A nanobody against a cyanobacterial Cpx-pathway periplasmic protein

The starting design is a 120-residue nanobody that sits across a mostly helical face of its target, the P pilus assembly/Cpx signaling pathway periplasmic inhibitor/zinc-resistance associated protein from Cyanophyceae.

Target sequence: MNKLFSALVLSGFVWMGSASLALSQSAPPPDLSLIGAEDANKLGLTPPQIKGIVQLQKQIHSNIEGILTPPQLQKFQASLSQGATTRDALKSADLNIRQKVRVKNVMEGAIAELKTILTPAQFAEIQAKLQ

Starting nanobody: QVQLQESGGGLVQAGGSLRLSCAASGSTDDFISMGWYRQAPGKEREQVAGISGYGSTSYADSVKGRFTISRDNDTVYLQMNSLKPEDTAVYYCAARDYNGGGTSSGYNYWGQGTQVTVSS

Computed backbone of the complex, before any changes:
Amino acid sequence: MNKLFSALVLSGFVWMGSASLALSQSAPPPDLSLIGAEDANKLGLTPPQIKGIVQLQKQIHSNIEGILTPPQLQKFQASLSQGATTRDALKSADLNIRQKVRVKNVMEGAIAELKTILTPAQFAEIQAKLQ
Amino acid sequence: QVQLQESGGGLVQAGGSLRLSCAASGSTDDFISMGWYRQAPGKEREQVAGISGYGSTSYADSVKGRFTISRDNDTVYLQMNSLKPEDTAVYYCAARDYNGGGTSSGYNYWGQGTQVTVSS
């Protein structure tokens, strides 16, 4: 559980619900794929790593969609039907501050899980892009 | 590996109807979204219709009210009614999954295309 709160102090965390960390919520929404296909190809991932990352990506989508209200989910899904990126689709849902904190927490947990799937060297190569 | 296969194209008189199908290996529930695109000679490829994982749909203005996208487990359909010569094109099925596709505006799986020709 603590992993959901540990990594992103300056990008606005908490966890702990620190109000100052929540203020960074004006940043653009995250990309729900976590890492892009091109970056993933550069890492030389093994088949088990690929399988683990795909499951993680599915879990991120499920968790994020569970945060959205029904009208927001409609906007998100309509945007996806038009071919928008998941970042732009999430932007179209116009999240409130509490939802942005929940999304940030989902992404922090996802990064922690990704770290258990990748080797330390692989994780280091992409760490700056996960912010 | 995901494979998409279109069927249902052909030659039809203006005012007629066609139903395109796109069979996916596995279930269409594995995709964030799917779409139908078309490309006429000398023109850029354009999205004709799209459908999200939860069933939300979108349509190009030129086909609204005439075309309907739908899906079931492993197949996505495009019902095309009141066809016009301007609808003549190669029609492509496209899809994207949770991997990578969310970081680009493009789809990462495409069928080979099926020709639709509408004679006046």

Numbering runs sequentially along each chain and follows no antibody scheme. In CDR1, D30 forms a salt bridge with target K58, and I32 rests on target H61 and L80. CDR2 gathers around target Q77 and S81, with framework Q47 alongside, while CDR3 reaches target Q57, K58 and H61 and the loop at G83 and A84. All structures and outcomes here are computed, and none is measured. Each variant is built on the working design, meaning the best one so far.

1. S56G removes a CDR2 serine side chain that lies against target Q77. The variant is predicted to lose much of its affinity, and S56 stays. No reliable bound arrangement emerges, so the cause is uncertain, but glycine may both give up the contact and make the loop too flexible.

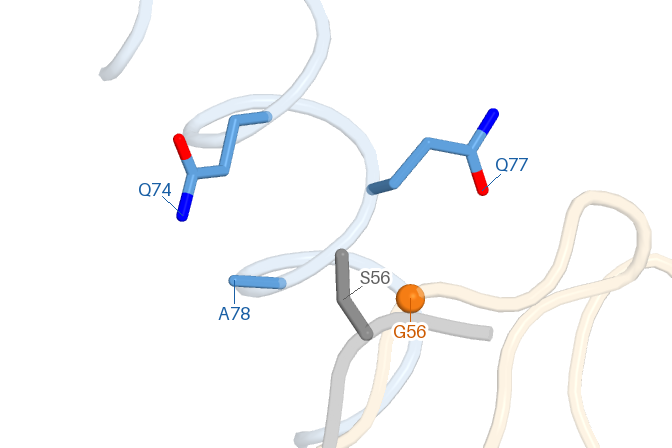
S56G beside target Q74, Q77 and A78, with the old side chain gray, the new one orange and target residues blue. These views use one predicted model apiece and draw its polar contacts as dashes; only those that persist from model to model count as bonds in the text.

2. N99L replaces a CDR3 asparagine that hydrogen-bonds to target Q57. The substitution greatly tightens predicted binding and is carried forward. Leucine settles against target G36, A37 and V54, and its backbone hydrogen-bonds to that of A37. This patch is nonpolar, so it probably suits a hydrocarbon side chain better than an amide.

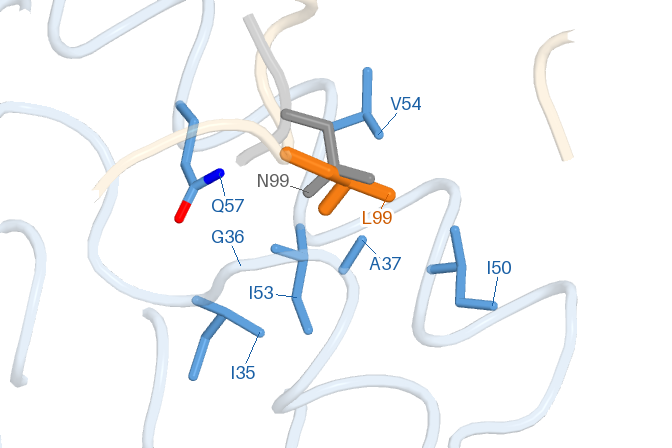
N99L among target G36, A37, I53, V54 and Q57.

3. S104R puts arginine in place of a CDR3 serine that only grazes target T85. With it, the binder roughly matches the working design in the prediction, and serine is kept. The arginine lies near target K129, a like charge that offers it no favorable pairing.

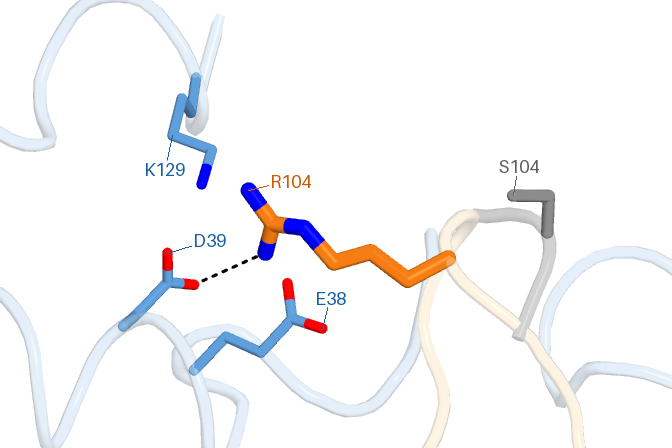
S104R near target E38, D39 and K129, with the old binder superimposed on the new pose.

4. R96T shortens a CDR3 arginine that hydrogen-bonds to the backbone of target A84. Computed affinity is similar to that of the working design, which keeps R96. Threonine finds no stable partner, and binder Y98 stops packing against target Q57. Apparently neither lost contact is essential here.

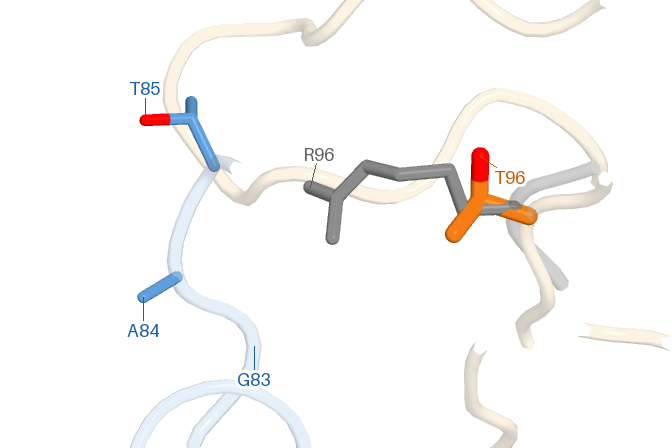
R96T beside target G83, A84 and T85.

5. S104G strips the side chain from the serine at the edge of target T85. Engagement with the target will likely be preserved, and the working design is unchanged. Glycine only brushes target D31 and T85. With serine, arginine and glycine faring alike, this position looks peripheral.

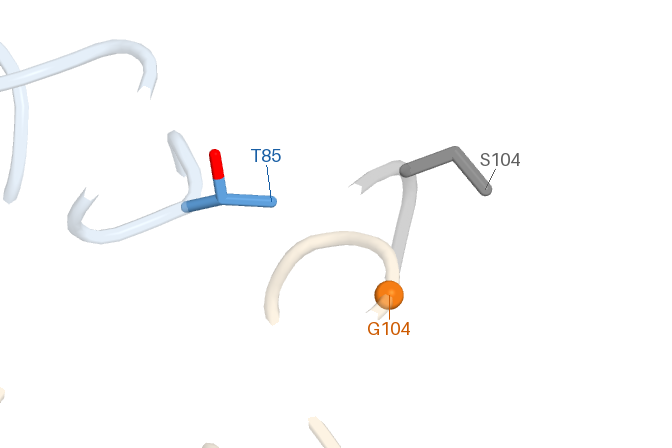
S104G next to target T85.

6. Y54L replaces a CDR2 tyrosine that lies against target E65, L73 and Q77 and hydrogen-bonds to E65. The variant gains predicted affinity and becomes the working design. Leucine gives up the E65 contacts but retains the packing on L73 and Q77 and a backbone hydrogen bond to Q77. A compact aliphatic group may fit better beside target L73, and an exposed hydrogen bond, competing with water, may have been worth little.

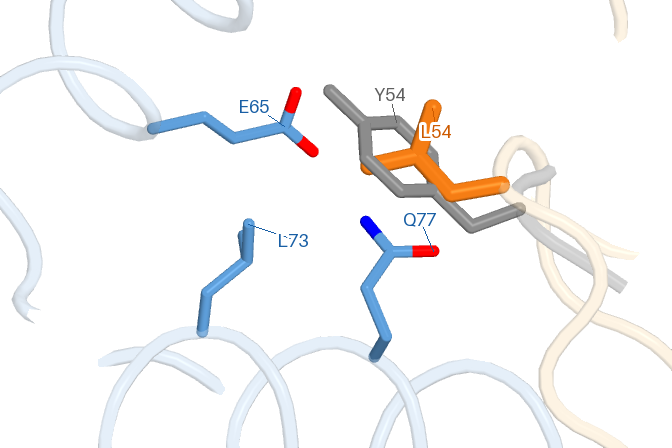
Y54L with target E65, L73 and Q77.

7. S52N and Y98L come together. Binder S52 hydrogen-bonds to target Q77 and sits against Q77 and S81, while binder Y98 lies along target Q57, K58 and H61, its backbone bonding to Q57. The pair sharply loosens modelled binding and is dropped. The variant has no dependable pose. Asparagine may crowd a tight site, or leucine may cover the helix less well than a ring, but the effects cannot be separated.

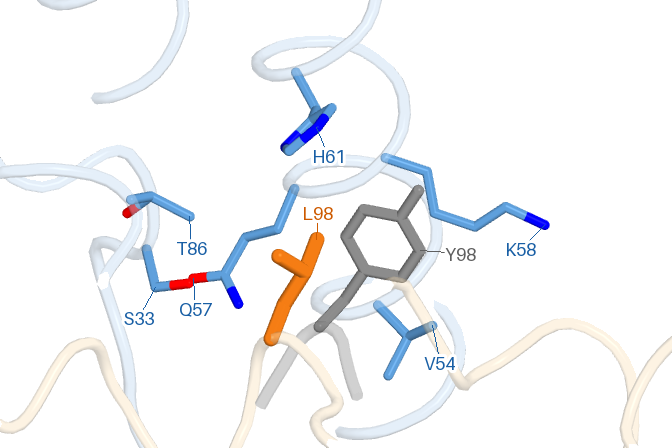
Y98L near target V54, Q57, K58 and H61, with the variant superimposed on the earlier pose.

8. G53Y and Y98W change a CDR2 glycine that scarcely reaches target Q77 and the tyrosine lying along target Q57, K58 and H61. With both in place, the binder is predicted to outperform the working design, and both are adopted. Y53 packs against target H61, Q77 and L80 and hydrogen-bonds to E65 and Q77. W98 covers the old tyrosine's partners and adds target V54. Nearby, binder L54 now meets target E65, and binder L99 shifts from target V54 to I53. The larger side chains plausibly fill unused space, though neither can be credited alone.

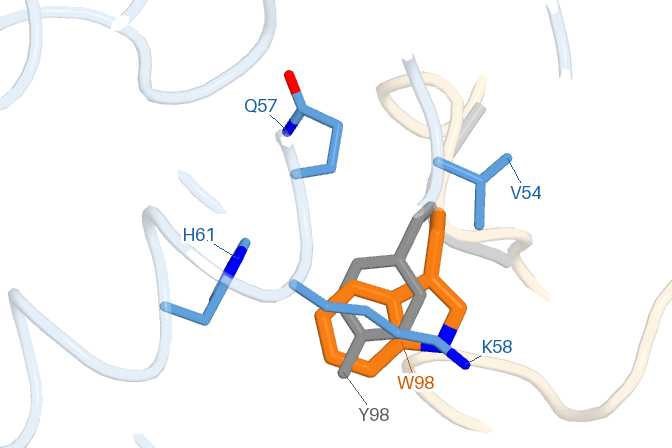
Y98W against target V54, Q57, K58 and H61.

9. S52G removes the serine side chain that hydrogen-bonds to target Q77 and touches both Q77 and S81. Predicted affinity is far lower, so S52 stays. The binder cannot be placed with confidence. This substitution stands alone, which suggests that the serine's small size and hydroxyl matter in their own right, a reading also consistent with the variant containing S52N.

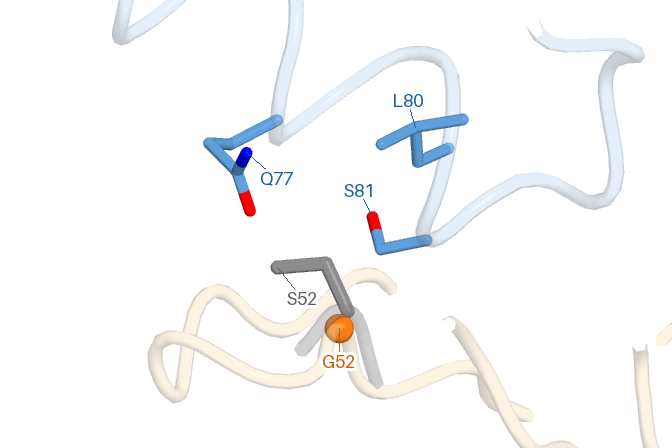
S52G near target Q77, L80 and S81, with the variant overlaid on the earlier pose.

10. S58A takes the hydroxyl from a CDR2 serine that touches target S81 and hydrogen-bonds to its side chain and backbone. Engagement is expected to be preserved, and the working design keeps serine. Alanine still rests on S81, and binder L99 regains target V54. The lost hydrogen bonds seem to contribute little net energy.

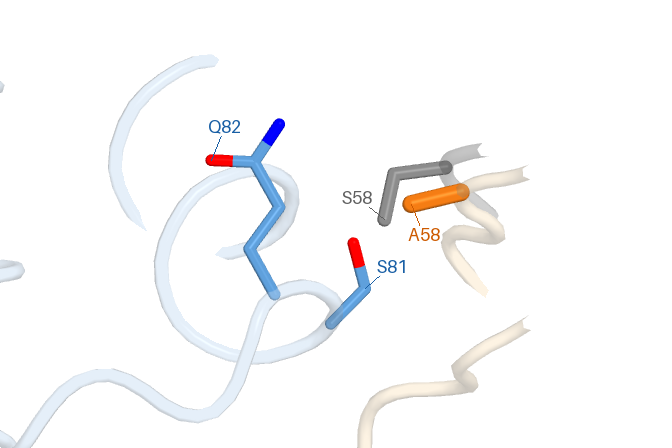
S58A beside target S81 and Q82.

11. R96Y and W98M both alter CDR3. The arginine at this stage bonds to the backbone of target G83 and A84 and leans on T85, while the tryptophan spans target V54, Q57, K58 and H61. The variant suffers a large loss of predicted affinity and is set aside, with no trustworthy pose. The earlier tolerance of R96T points toward loss of the broad indole ring as the cause, but a bulky tyrosine at 96 could also be responsible.

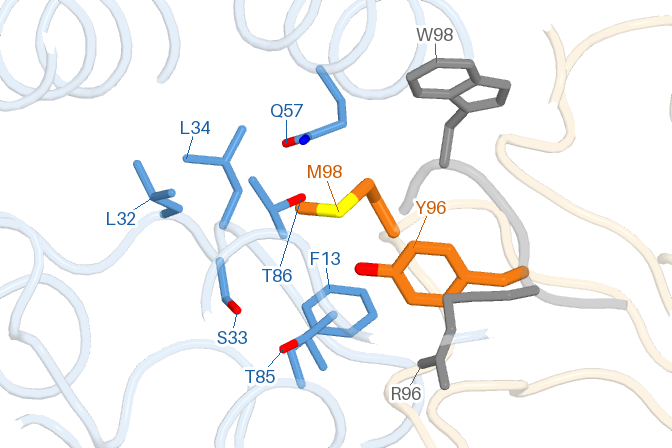
W98M and R96Y with target residues including S33, Q57, T85 and T86.

12. L54E and G100F replace the leucine lying on target E65, L73 and Q77 and a CDR3 glycine whose backbone bonds to target S33. Together they greatly weaken computed binding, and neither is kept. No convincing complex forms. Glutamate would bring a negative charge close to target E65 and the nonpolar L73, and phenylalanine might crowd or reshape CDR3, so either could contribute.

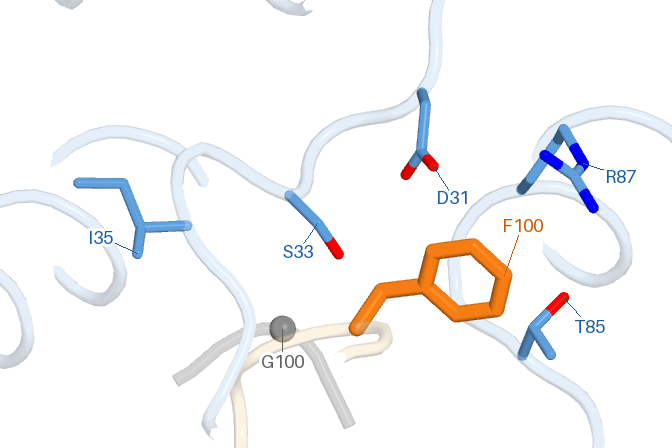
G100F near target D31, S33, I35, T85 and R87, with the variant overlaid on the earlier pose.

13. G100H adds a side chain to the glycine whose backbone bonds to target S33. The binder is predicted to match the working design, so glycine remains. Histidine rests on target A37. Binder S33, G101 and Y107 gain hydrogen bonds to the backbone of target L80, T86 and S81, respectively, while binder S58 loses its packing on S81. The added contacts bring no evident benefit, but position 100 apparently need not be glycine.

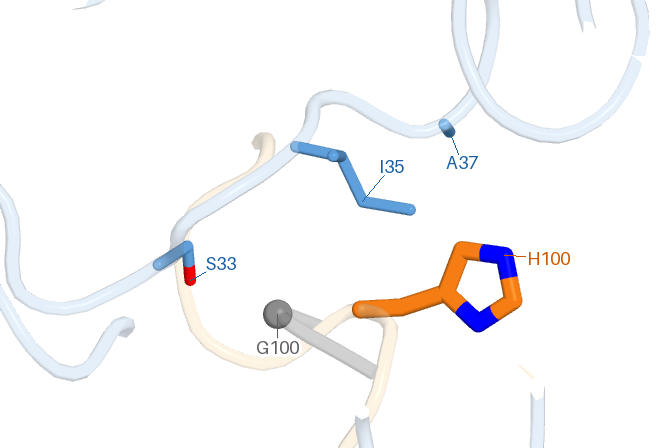
G100H with target S33, I35 and A37.

14. T57S removes a methyl group from a CDR2 threonine in marginal contact with target S81. Predicted affinity is similar, and T57 is retained. Serine is just as marginal, and binder S58 no longer packs against S81. The methyl probably does little for the interface.

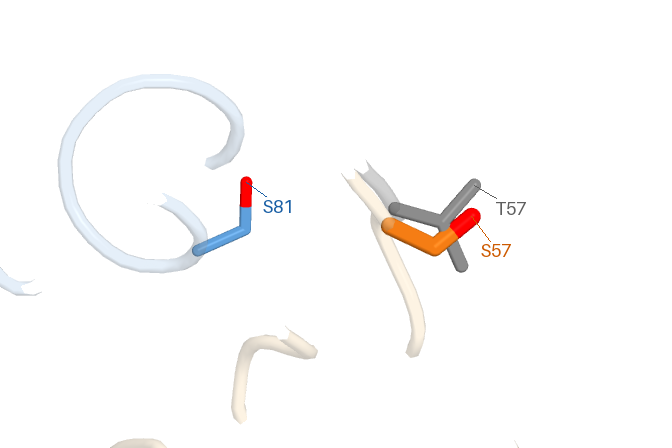
T57S near target S81.

15. I51L moves the branch point of a CDR2 side chain at a position that hardly meets target S81. Engagement will likely be preserved, and I51 stays. Leucine likewise only skims S81. The salt bridge from binder D30 to target K58 disappears without an evident penalty, suggesting that it is not a major anchor.

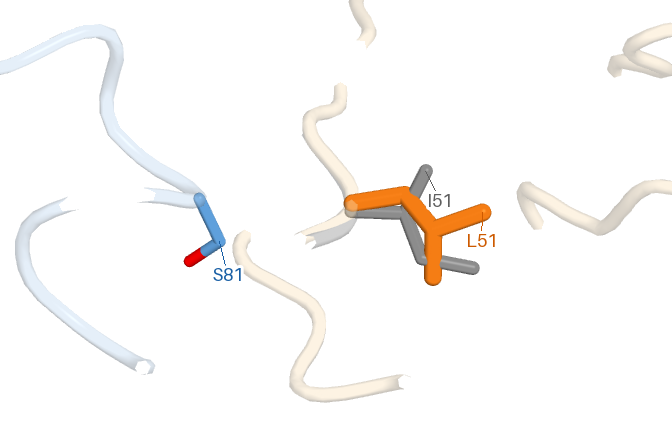
I51L near target S81.

The best design overall is variant 8, which carries G53Y, Y54L, Y98W and N99L. It is predicted to bind far better than the starting nanobody, and its interface is modelled with confidence.

Final nanobody: QVQLQESGGGLVQAGGSLRLSCAASGSTDDFISMGWYRQAPGKEREQVAGISYLGSTSYADSVKGRFTISRDNDTVYLQMNSLKPEDTAVYYCAARDWLGGGTSSGYNYWGQGTQVTVSS

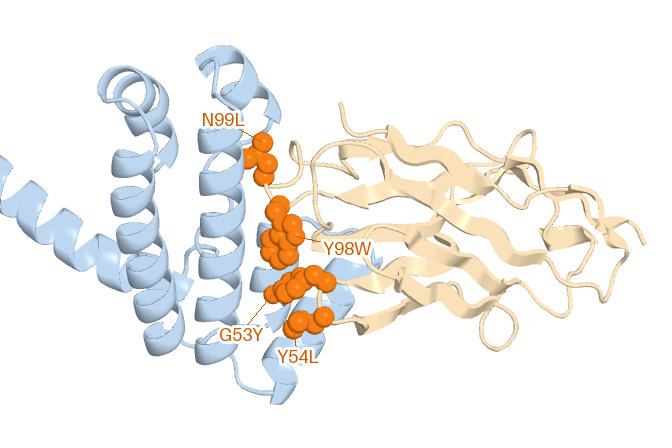
The final complex, with the target pale blue, the binder pale orange and the side chains that differ from the start shown as orange spheres.

The predictions favor a binder that fits CDR2 closely around target Q77 and lays hydrophobic CDR3 side chains along the target helix from I53 to H61. In CDR2, that means serines at 52 and 56 and leucine at 54, beside target L73. In CDR3, it means leucine at 99, the clearest single gain. Tyrosine at 53 and tryptophan at 98 are favored as a pair, each bringing a ring against target H61.

Binder positions 51, 57, 58, 96, 100 and 104 tolerate the single substitutions tried without improving, so a hydrogen bond gained or lost is a poor guide by itself. The predictions argue most directly against glycine at 52 or 56. They also disfavor S52N with Y98L, R96Y with W98M, and L54E with G100F. Although those pairs leave the blame unresolved, the cautious reading is to keep a small hydroxyl side chain at 52, a nonpolar one at 54 and a large aromatic at 98.